# Nanobody substitutions against a Bacillales L,D-transpeptidase domain

The target is a Bacillales protein containing an L,D-transpeptidase catalytic domain.

Target sequence: MFALLLIFLLPSGAHAASGQKLDSKYTRYAQFIVIDKSSNKLMYYEKGKLIKSFSVATGKKPSYTPEGLFKIHEKVKNRPYYKERIKGGDPRNPLGARWLGINVKINGKASYAYAIHGTNNPGSIGKYVSAGCIRMHNKDVIWLYDRVKMSTPVLIQK

Starting nanobody: QVQLQESGGGSVQAGGSLKLSCAASGRTISDYPIGWFRQAPGQDREFVATIMPLGSTDYADSVKGRFTISRDNAKNTGYLQMNSLKPEDTAVYYCAAIDPFGDPYTGDYAYWGQGTQVTVSS

The predicted pose of the binder on its target:
Amino acid sequence: MFALLLIFLLPSGAHAASGQKLDSKYTRYAQFIVIDKSSNKLMYYEKGKLIKSFSVATGKKPSYTPEGLFKIHEKVKNRPYYKERIKGGDPRNPLGARWLGINVKINGKASYAYAIHGTNNPGSIGKYVSAGCIRMHNKDVIWLYDRVKMSTPVLIQK
Amino acid sequence: QVQLQESGGGSVQAGGSLKLSCAASGRTISDYPIGWFRQAPGQDREFVATIMPLGSTDYADSVKGRFTISRDNAKNTGYLQMNSLKPEDTAVYYCAAIDPFGDPYTGDYAYWGQGTQVTVSS
């Protein structure tokens, strides 16, 4: 029974920073990520405090990027794009500098195909373009990767 | 490595139906979007339909209401049911398994099948 409706989601417009307040039921986590599909923003929190916000790209339609509470379950630096034999770190690599896999469930099993990752197409950031993954500018995903631990929760909403 | 093989193409008169299959081997594709594309002689390859791993679908306007994409993850296979076929549907039809970081409408970063011919005569 998840009777979690009790909320005072904040009054909008009180402060720019306070307009991104993490829901109180998530403030117990040392690290927490929220991806807001409607604004194409990723917000990173430590102990309920917003540390940094980033622009992202998400799925071409809202349903392409699954909603829910997930976890980081894979971290890869400079992941090669094996299908085209493009080395990790190569500017042509569509995965960019970092891969933060999220545990989207497909038929009851965690998939390793979905991630927050970098890009070779920075012009796509802020847009709805993918078949489900979340893209970030390479500098931003590097910053996030260097801080985020395995199992950090990721809420994808809207 | 993923290998995709289309089947079910052939010749049919206008108004007829065909069901295409796309069988994957080498590894499972259950977490990949599946797409169908087509290419008529002298034309660019064009998007026909896509289905996401979680079931969401989309179609080109020219085929909406006539074509239905589906998938059977237990058989590692995608399908395209084509009804009310028109001569304009004549093309080679290609199946694609698309990475979730890619673009399902262009097939960027997809594994591609070899194609199957569909011919619709008046």

The site centers on target His117 and the Ala131–Cys133 loop, with flanking patches around Tyr64, Tyr81 and Ile106. Numbering is sequential along each chain, not by an antibody scheme. Every structure and outcome here is a prediction, with no experimental measurement behind it.

## D31N and Y109W

The D31N, Y109W mutant ranks far worse than the start. Originally, binder Asp31 in CDR1 hydrogen-bonds to target Ser111, and binder Tyr109 in CDR3 lies against target Tyr81 and Pro94. The mutant cannot be placed reliably, so the lost charge and the larger ring both remain suspects.

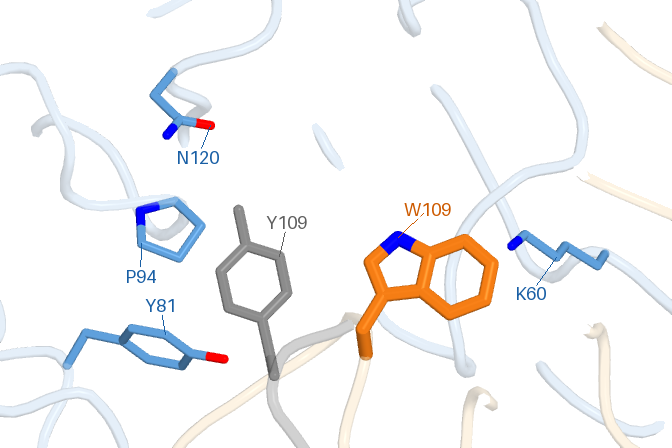
Y109W near target Tyr81 and Pro94, with the old side chain gray, the new one orange and target residues blue. Dashes in these pictures mark polar contacts in a single prediction; the text follows the consensus of the predictions, so the two can differ.

## L54Q and Y111F

L54Q with Y111F also ranks far worse than the start. In CDR2, Leu54 rests on target Pro66 and Ile106, whereas glutamine hydrogen-bonds to the backbone of target Ser63. Either ring at binder position 111 contacts target Lys83, so the lost nonpolar packing at 54 is the likelier cost.

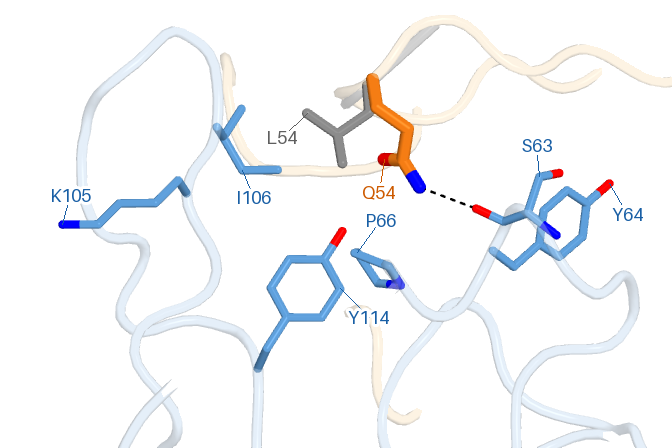
L54Q beside target Ser63, Pro66 and Ile106.

## M52F and P100L

Combining M52F and P100L gives a far worse rank than the start, and no dependable pose. Binder Met52 originally meets target Tyr64, while binder Pro100 fits against target Ala113 and Tyr114 and forms backbone hydrogen bonds with the Ala131–Cys133 loop. Bulkier side chains may not fit these spaces.

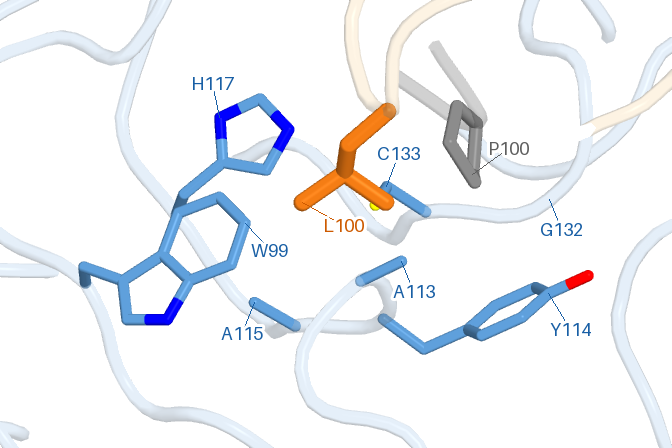
P100L laid onto the earlier pose, near target Ala113, Tyr114 and Cys133.

## F101L and P104K

F101L plus P104K ranks far worse than the start. Binder Phe101 normally nestles among target Tyr81, Pro94, Leu95, His117 and Cys133, and binder Pro104 touches target Ala131. Leucine may underfill the pocket and lysine may loosen CDR3, but the mutant's placement is too uncertain to tell.

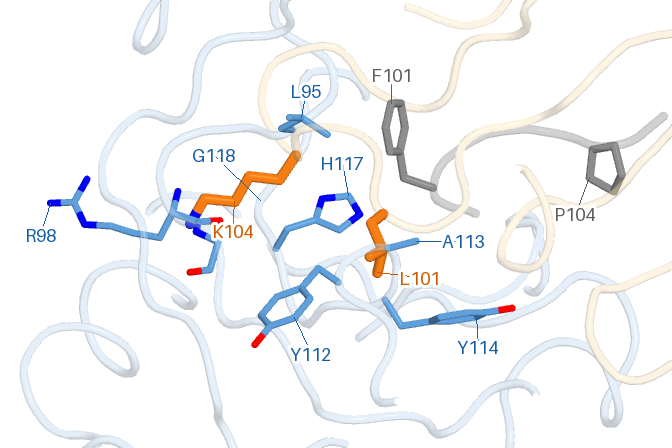
F101L and P104K overlaid on the earlier pose, with target Leu95, Trp99 and His117.

## D99R and Y105M

With D99R and Y105M, the design ranks far worse than the start and has no convincing pose. Binder Asp99, which only grazes target Tyr81 and Ala131, gives way to the opposite charge. Binder Tyr105 loses the phenol ring that lies against target Lys60 and Tyr64 and hydrogen-bonds to the latter.

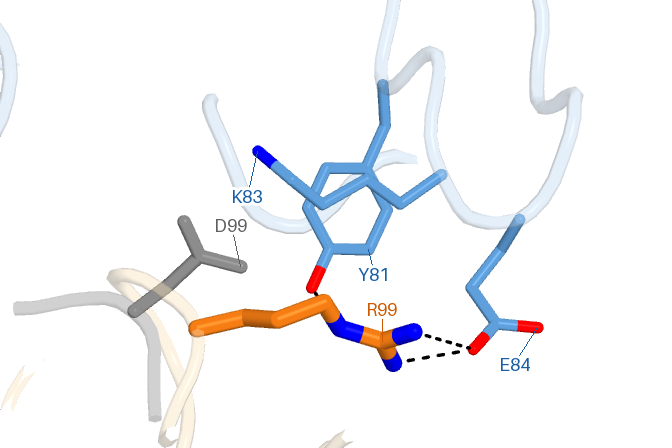
D99R near target Tyr81, Lys83 and Glu84.

## S56G and Y109F

The S56G, Y109F mutant ranks far worse than the start. Both binder positions lose a hydroxyl: Ser56 had a hydrogen bond to target Ser63, and Tyr109 sat against target Tyr81 and Pro94. Without a reliable pose, the cause stays open.

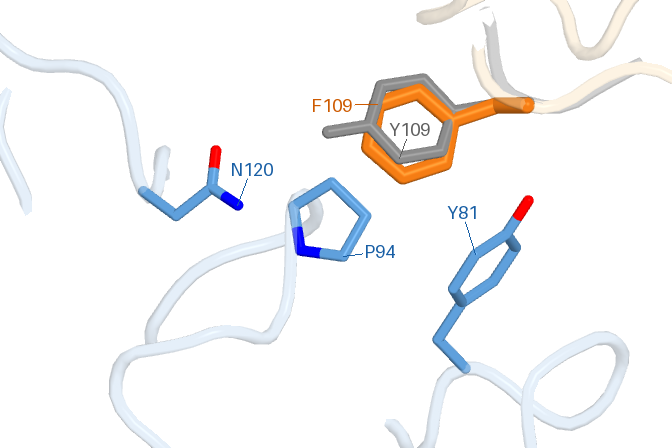
Y109F superimposed on the earlier pose, beside target Tyr81, Pro94 and Asn120.

## S56G and D99E

S56G with D99E ranks better than the start and becomes the best design so far. Binder Gly56 gives up the hydrogen bond to target Ser63 and packing against Tyr64, while binder Glu99 stays as peripheral as aspartate. Binder Phe101 gains contact with target Trp99, which may account for the improvement. Since Gly56 is tolerated here, suspicion in the previous mutant shifts toward Y109F.

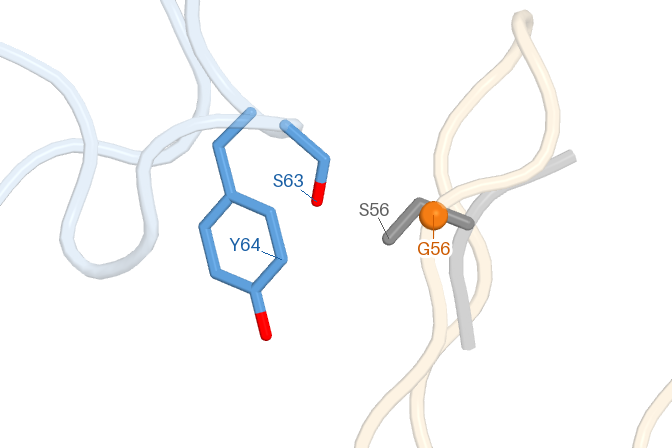
S56G next to target Ser63 and Tyr64.

## P53I and Y109N

P53I and Y109N together rank far worse than the best design so far. Binder Ile53 keeps proline's contact with target Ile106 and adds Tyr114, but the short Asn109 holds target Tyr81 without reaching Pro94. Binder Leu54 also leaves target Ile106, and Phe101 leaves target Trp99, suggesting a wider disturbance.

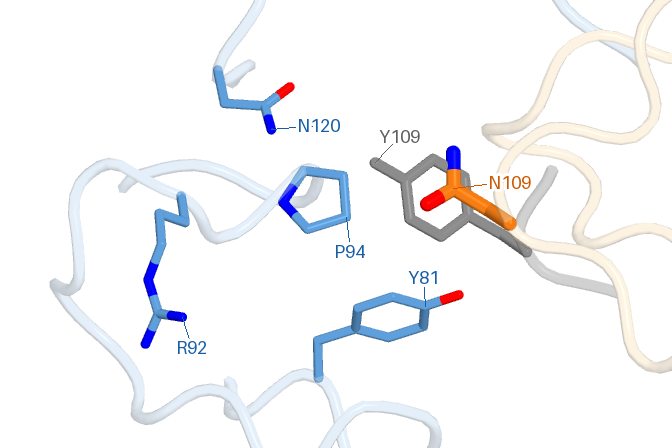
Y109N with target Tyr81, Arg92 and Pro94.

## L54I and T57A

The L54I, T57A mutant ranks worse. Like leucine, binder Ile54 contacts target Pro66 and Ile106, while Ala57 loses threonine's faint contact with target Lys61 and Tyr64. These small differences do not clearly explain the drop.

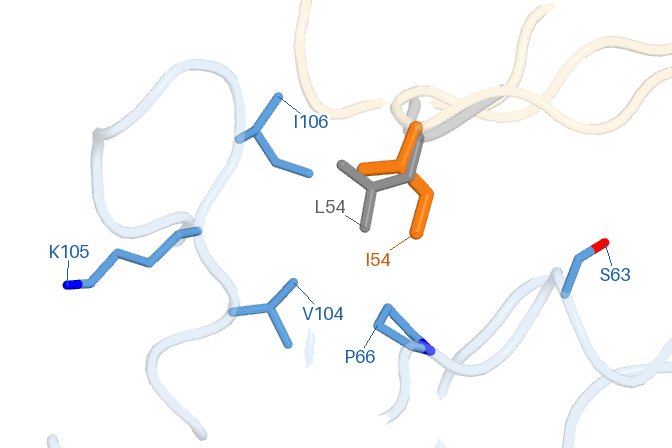
L54I beside target Pro66 and Ile106.

## P33A and Y109R

P33A with Y109R ranks better, and both join S56G and D99E in the best design so far. Binder Arg109 preserves tyrosine's packing against target Tyr81 and Pro94 and adds a salt bridge to Glu84. A long chain with a positive tip plausibly suits this nonpolar patch with an acidic edge.

Binder Ala33 only brushes target Ala131, but its share cannot be separated. Elsewhere, binder Met52 gains target Ala131, while Pro53 and Phe101 lose target Ile106 and Trp99, respectively.

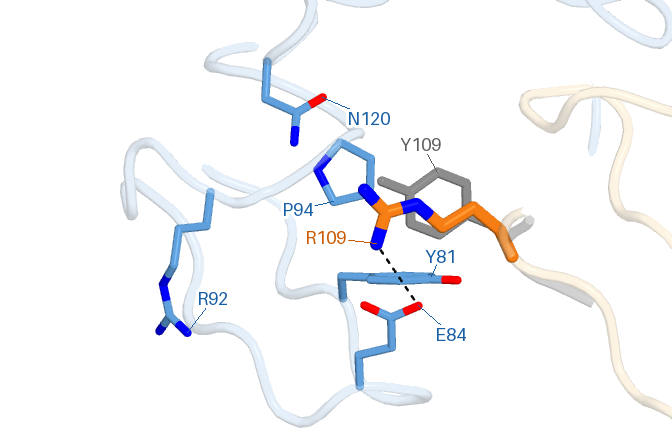
Y109R among target Tyr81, Glu84 and Pro94.

## M52Q and P104V

Adding M52Q and P104V makes the rank far worse. Binder Val104 retains proline's contacts with target Tyr64 and Ala131, but Gln52, more polar than methionine, keeps only Tyr64. Binder Phe101 also loses target Pro94. Poorer nonpolar packing or a less rigid CDR3 could be responsible.

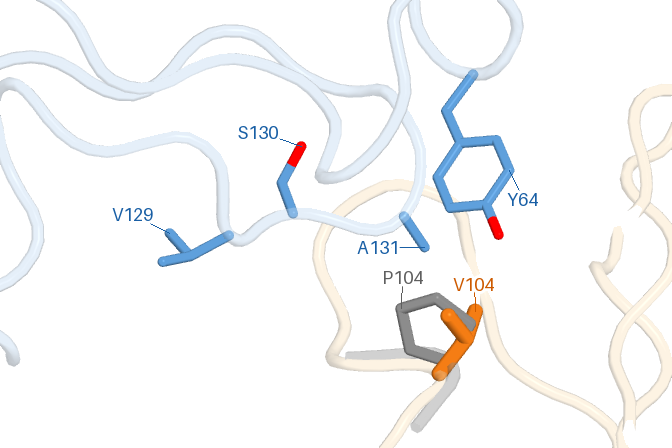
P104V near target Tyr64 and Ala131.

## D58E and A110G

D58E plus A110G ranks far worse. Binder Glu58 still touches target Lys61 but lacks aspartate's salt bridge, suggesting that length matters as well as charge. Binder Gly110 keeps the backbone hydrogen bond to target Lys83, while Tyr105 loses its hydrogen bond to target Tyr64.

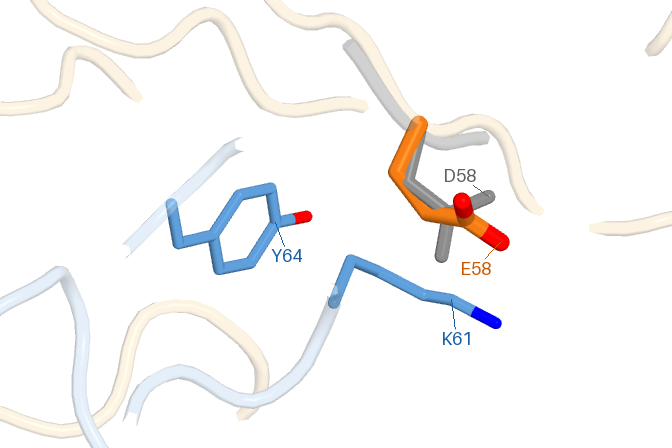
D58E alongside target Lys61 and Tyr64.

## S30E and Y111A

The S30E, Y111A mutant ranks far worse and cannot be positioned with confidence. Glutamate adds charge where binder Ser30 skims target Ile106 and Asn107, and alanine removes the ring resting on target Lys83. Either could matter.

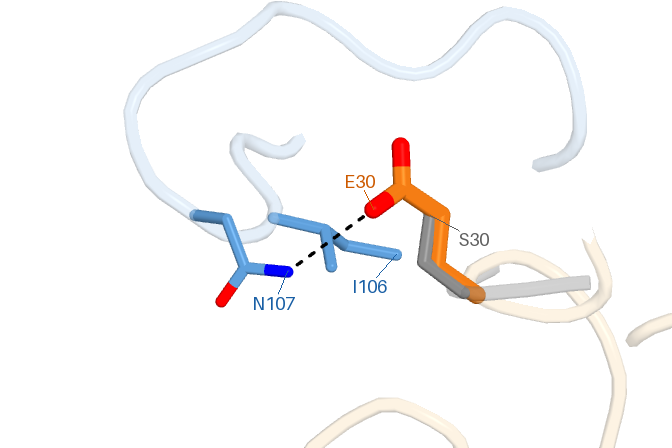
S30E near target Ile106 and Asn107.

## M52S and D58F

Pairing M52S with D58F yields a far worse rank, with no trustworthy pose. Serine is probably too short to replace binder Met52 against target Tyr64 and Ala131, and phenylalanine cannot reproduce the salt bridge from binder Asp58 to target Lys61.

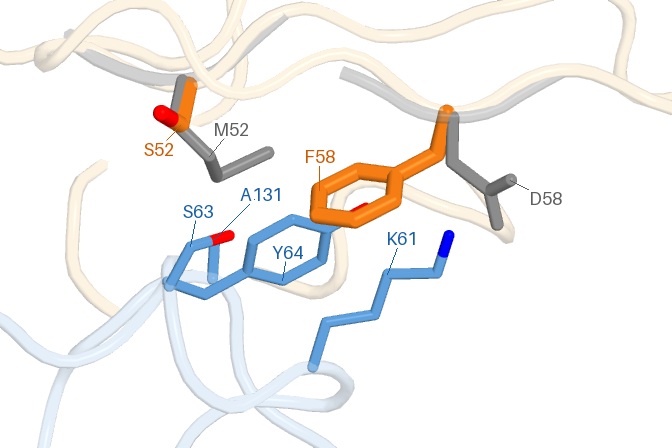
D58F and M52S laid onto the earlier pose, with target Lys61, Tyr64 and Ala131.

## G102K and Y111W

G102K with Y111W ranks far worse. Binder Lys102 keeps glycine's backbone hydrogen bond to target Ala131 and adds a hydrogen bond to Tyr81, and binder Trp111 still meets target Lys83. However, the pose shifts, parting binder Pro100 from target Gly132 and Arg109 from target Tyr81, which may outweigh the new bond.

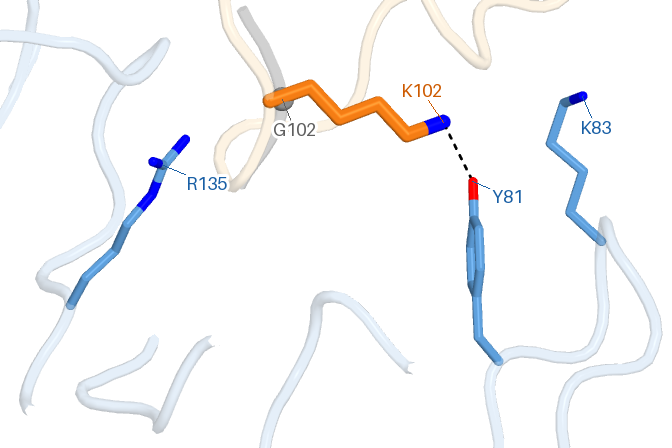
G102K among target Tyr81, Lys83 and Arg135.

## L54Y and R109V

L54Y and R109V together rank far worse, leaving the pose uncertain. Tyrosine may crowd the spot where binder Leu54 meets target Pro66 and Ile106, and valine lacks arginine's reach and charge for pairing with target Glu84.

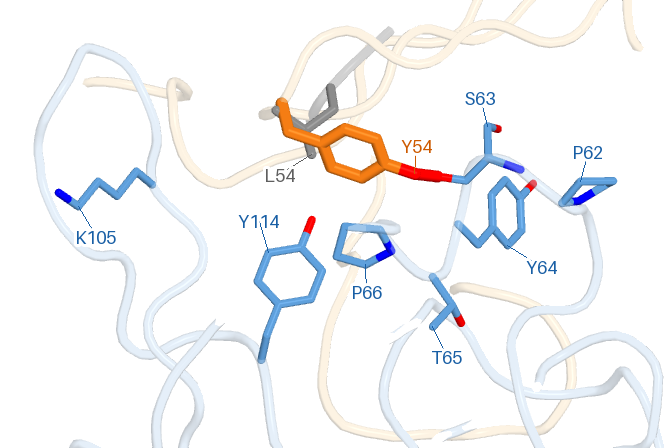
L54Y near target Ser63, Tyr64 and Pro66.

## P100A and G102L

The P100A, G102L mutant ranks far better and becomes the best design so far. Both positions keep their backbone hydrogen bonds to the target's Ala131–Cys133 loop. Binder Ala100 retains packing against target Tyr114 but not Ala113 or Gly132, and Leu102 adds no clear side-chain contact.

The gains lie elsewhere: binder Phe101 trades target Pro94 for Trp99, binder Pro53 regains target Ile106, and framework Asn73 hydrogen-bonds to target Asn107. CDR3 may settle more favorably, though neither substitution can be credited alone.

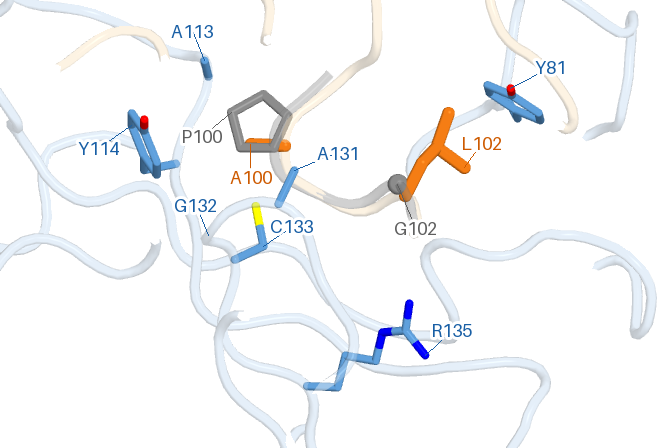
P100A and G102L with target Tyr81, Tyr114 and Ala131–Cys133.

## P53V and Y105R

P53V plus Y105R ranks far worse. Binder Val53 preserves the contacts with target Ile106 and Tyr114, but Arg105 loses tyrosine's packing and hydrogen bond with target Tyr64 and sits against the like-charged Lys60. That seems the likelier cause, although binder Thr57 and Asn73 also lose their hydrogen bonds to the target.

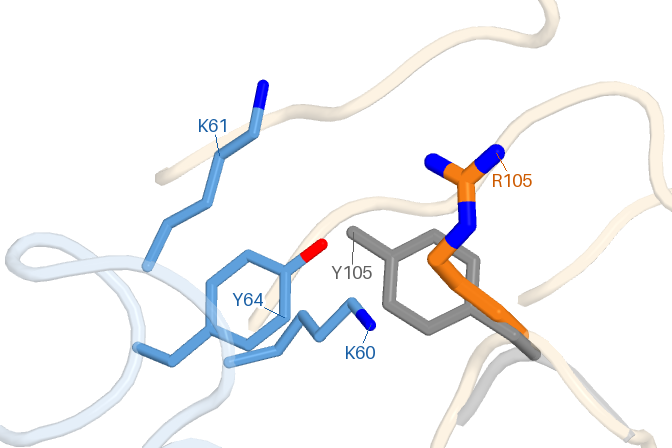
Y105R beside target Lys60, Lys61 and Tyr64.

## What the target wants from a binder

The best design overall carries P33A, S56G, D99E, P100A, G102L and Y109R, and ranks far better than the start.

Final sequence: QVQLQESGGGSVQAGGSLKLSCAASGRTISDYAIGWFRQAPGQDREFVATIMPLGGTDYADSVKGRFTISRDNAKNTGYLQMNSLKPEDTAVYYCAAIEAFLDPYTGDRAYWGQGTQVTVSS

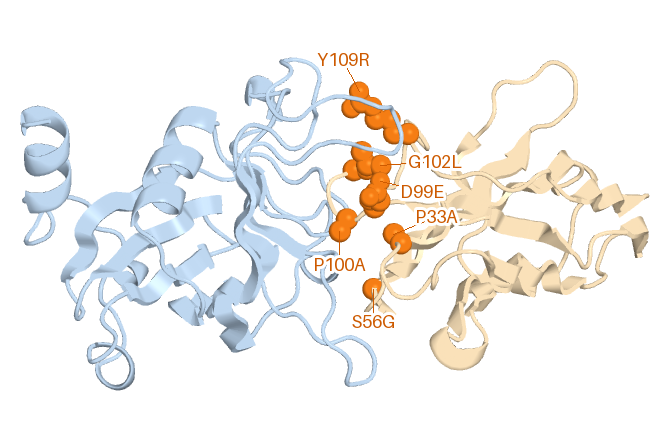
The final complex, with the target pale blue, the binder pale orange and side chains that differ from the start as orange spheres.

The predictions favor a CDR3 whose backbone at positions 100 and 102 pairs with the target's Ala131–Cys133 loop, with a small residue at 100 and phenylalanine at 101 filling the pocket by target His117. Around this core, they favor binder Tyr105 against target Tyr64, Arg109 reaching target Glu84, and Tyr111 on target Lys83. In CDR2, they favor nonpolar Met52, Pro53 and Leu54, plus the short, acidic Asp58 opposite target Lys61.

Because substitutions come in pairs, individual preferences remain inferences. With that caveat, the predictions argue against polar residues at binder positions 52 and 54, bulk at 100, positive charge at 99, 102, 104 or 105, and short side chains at 109.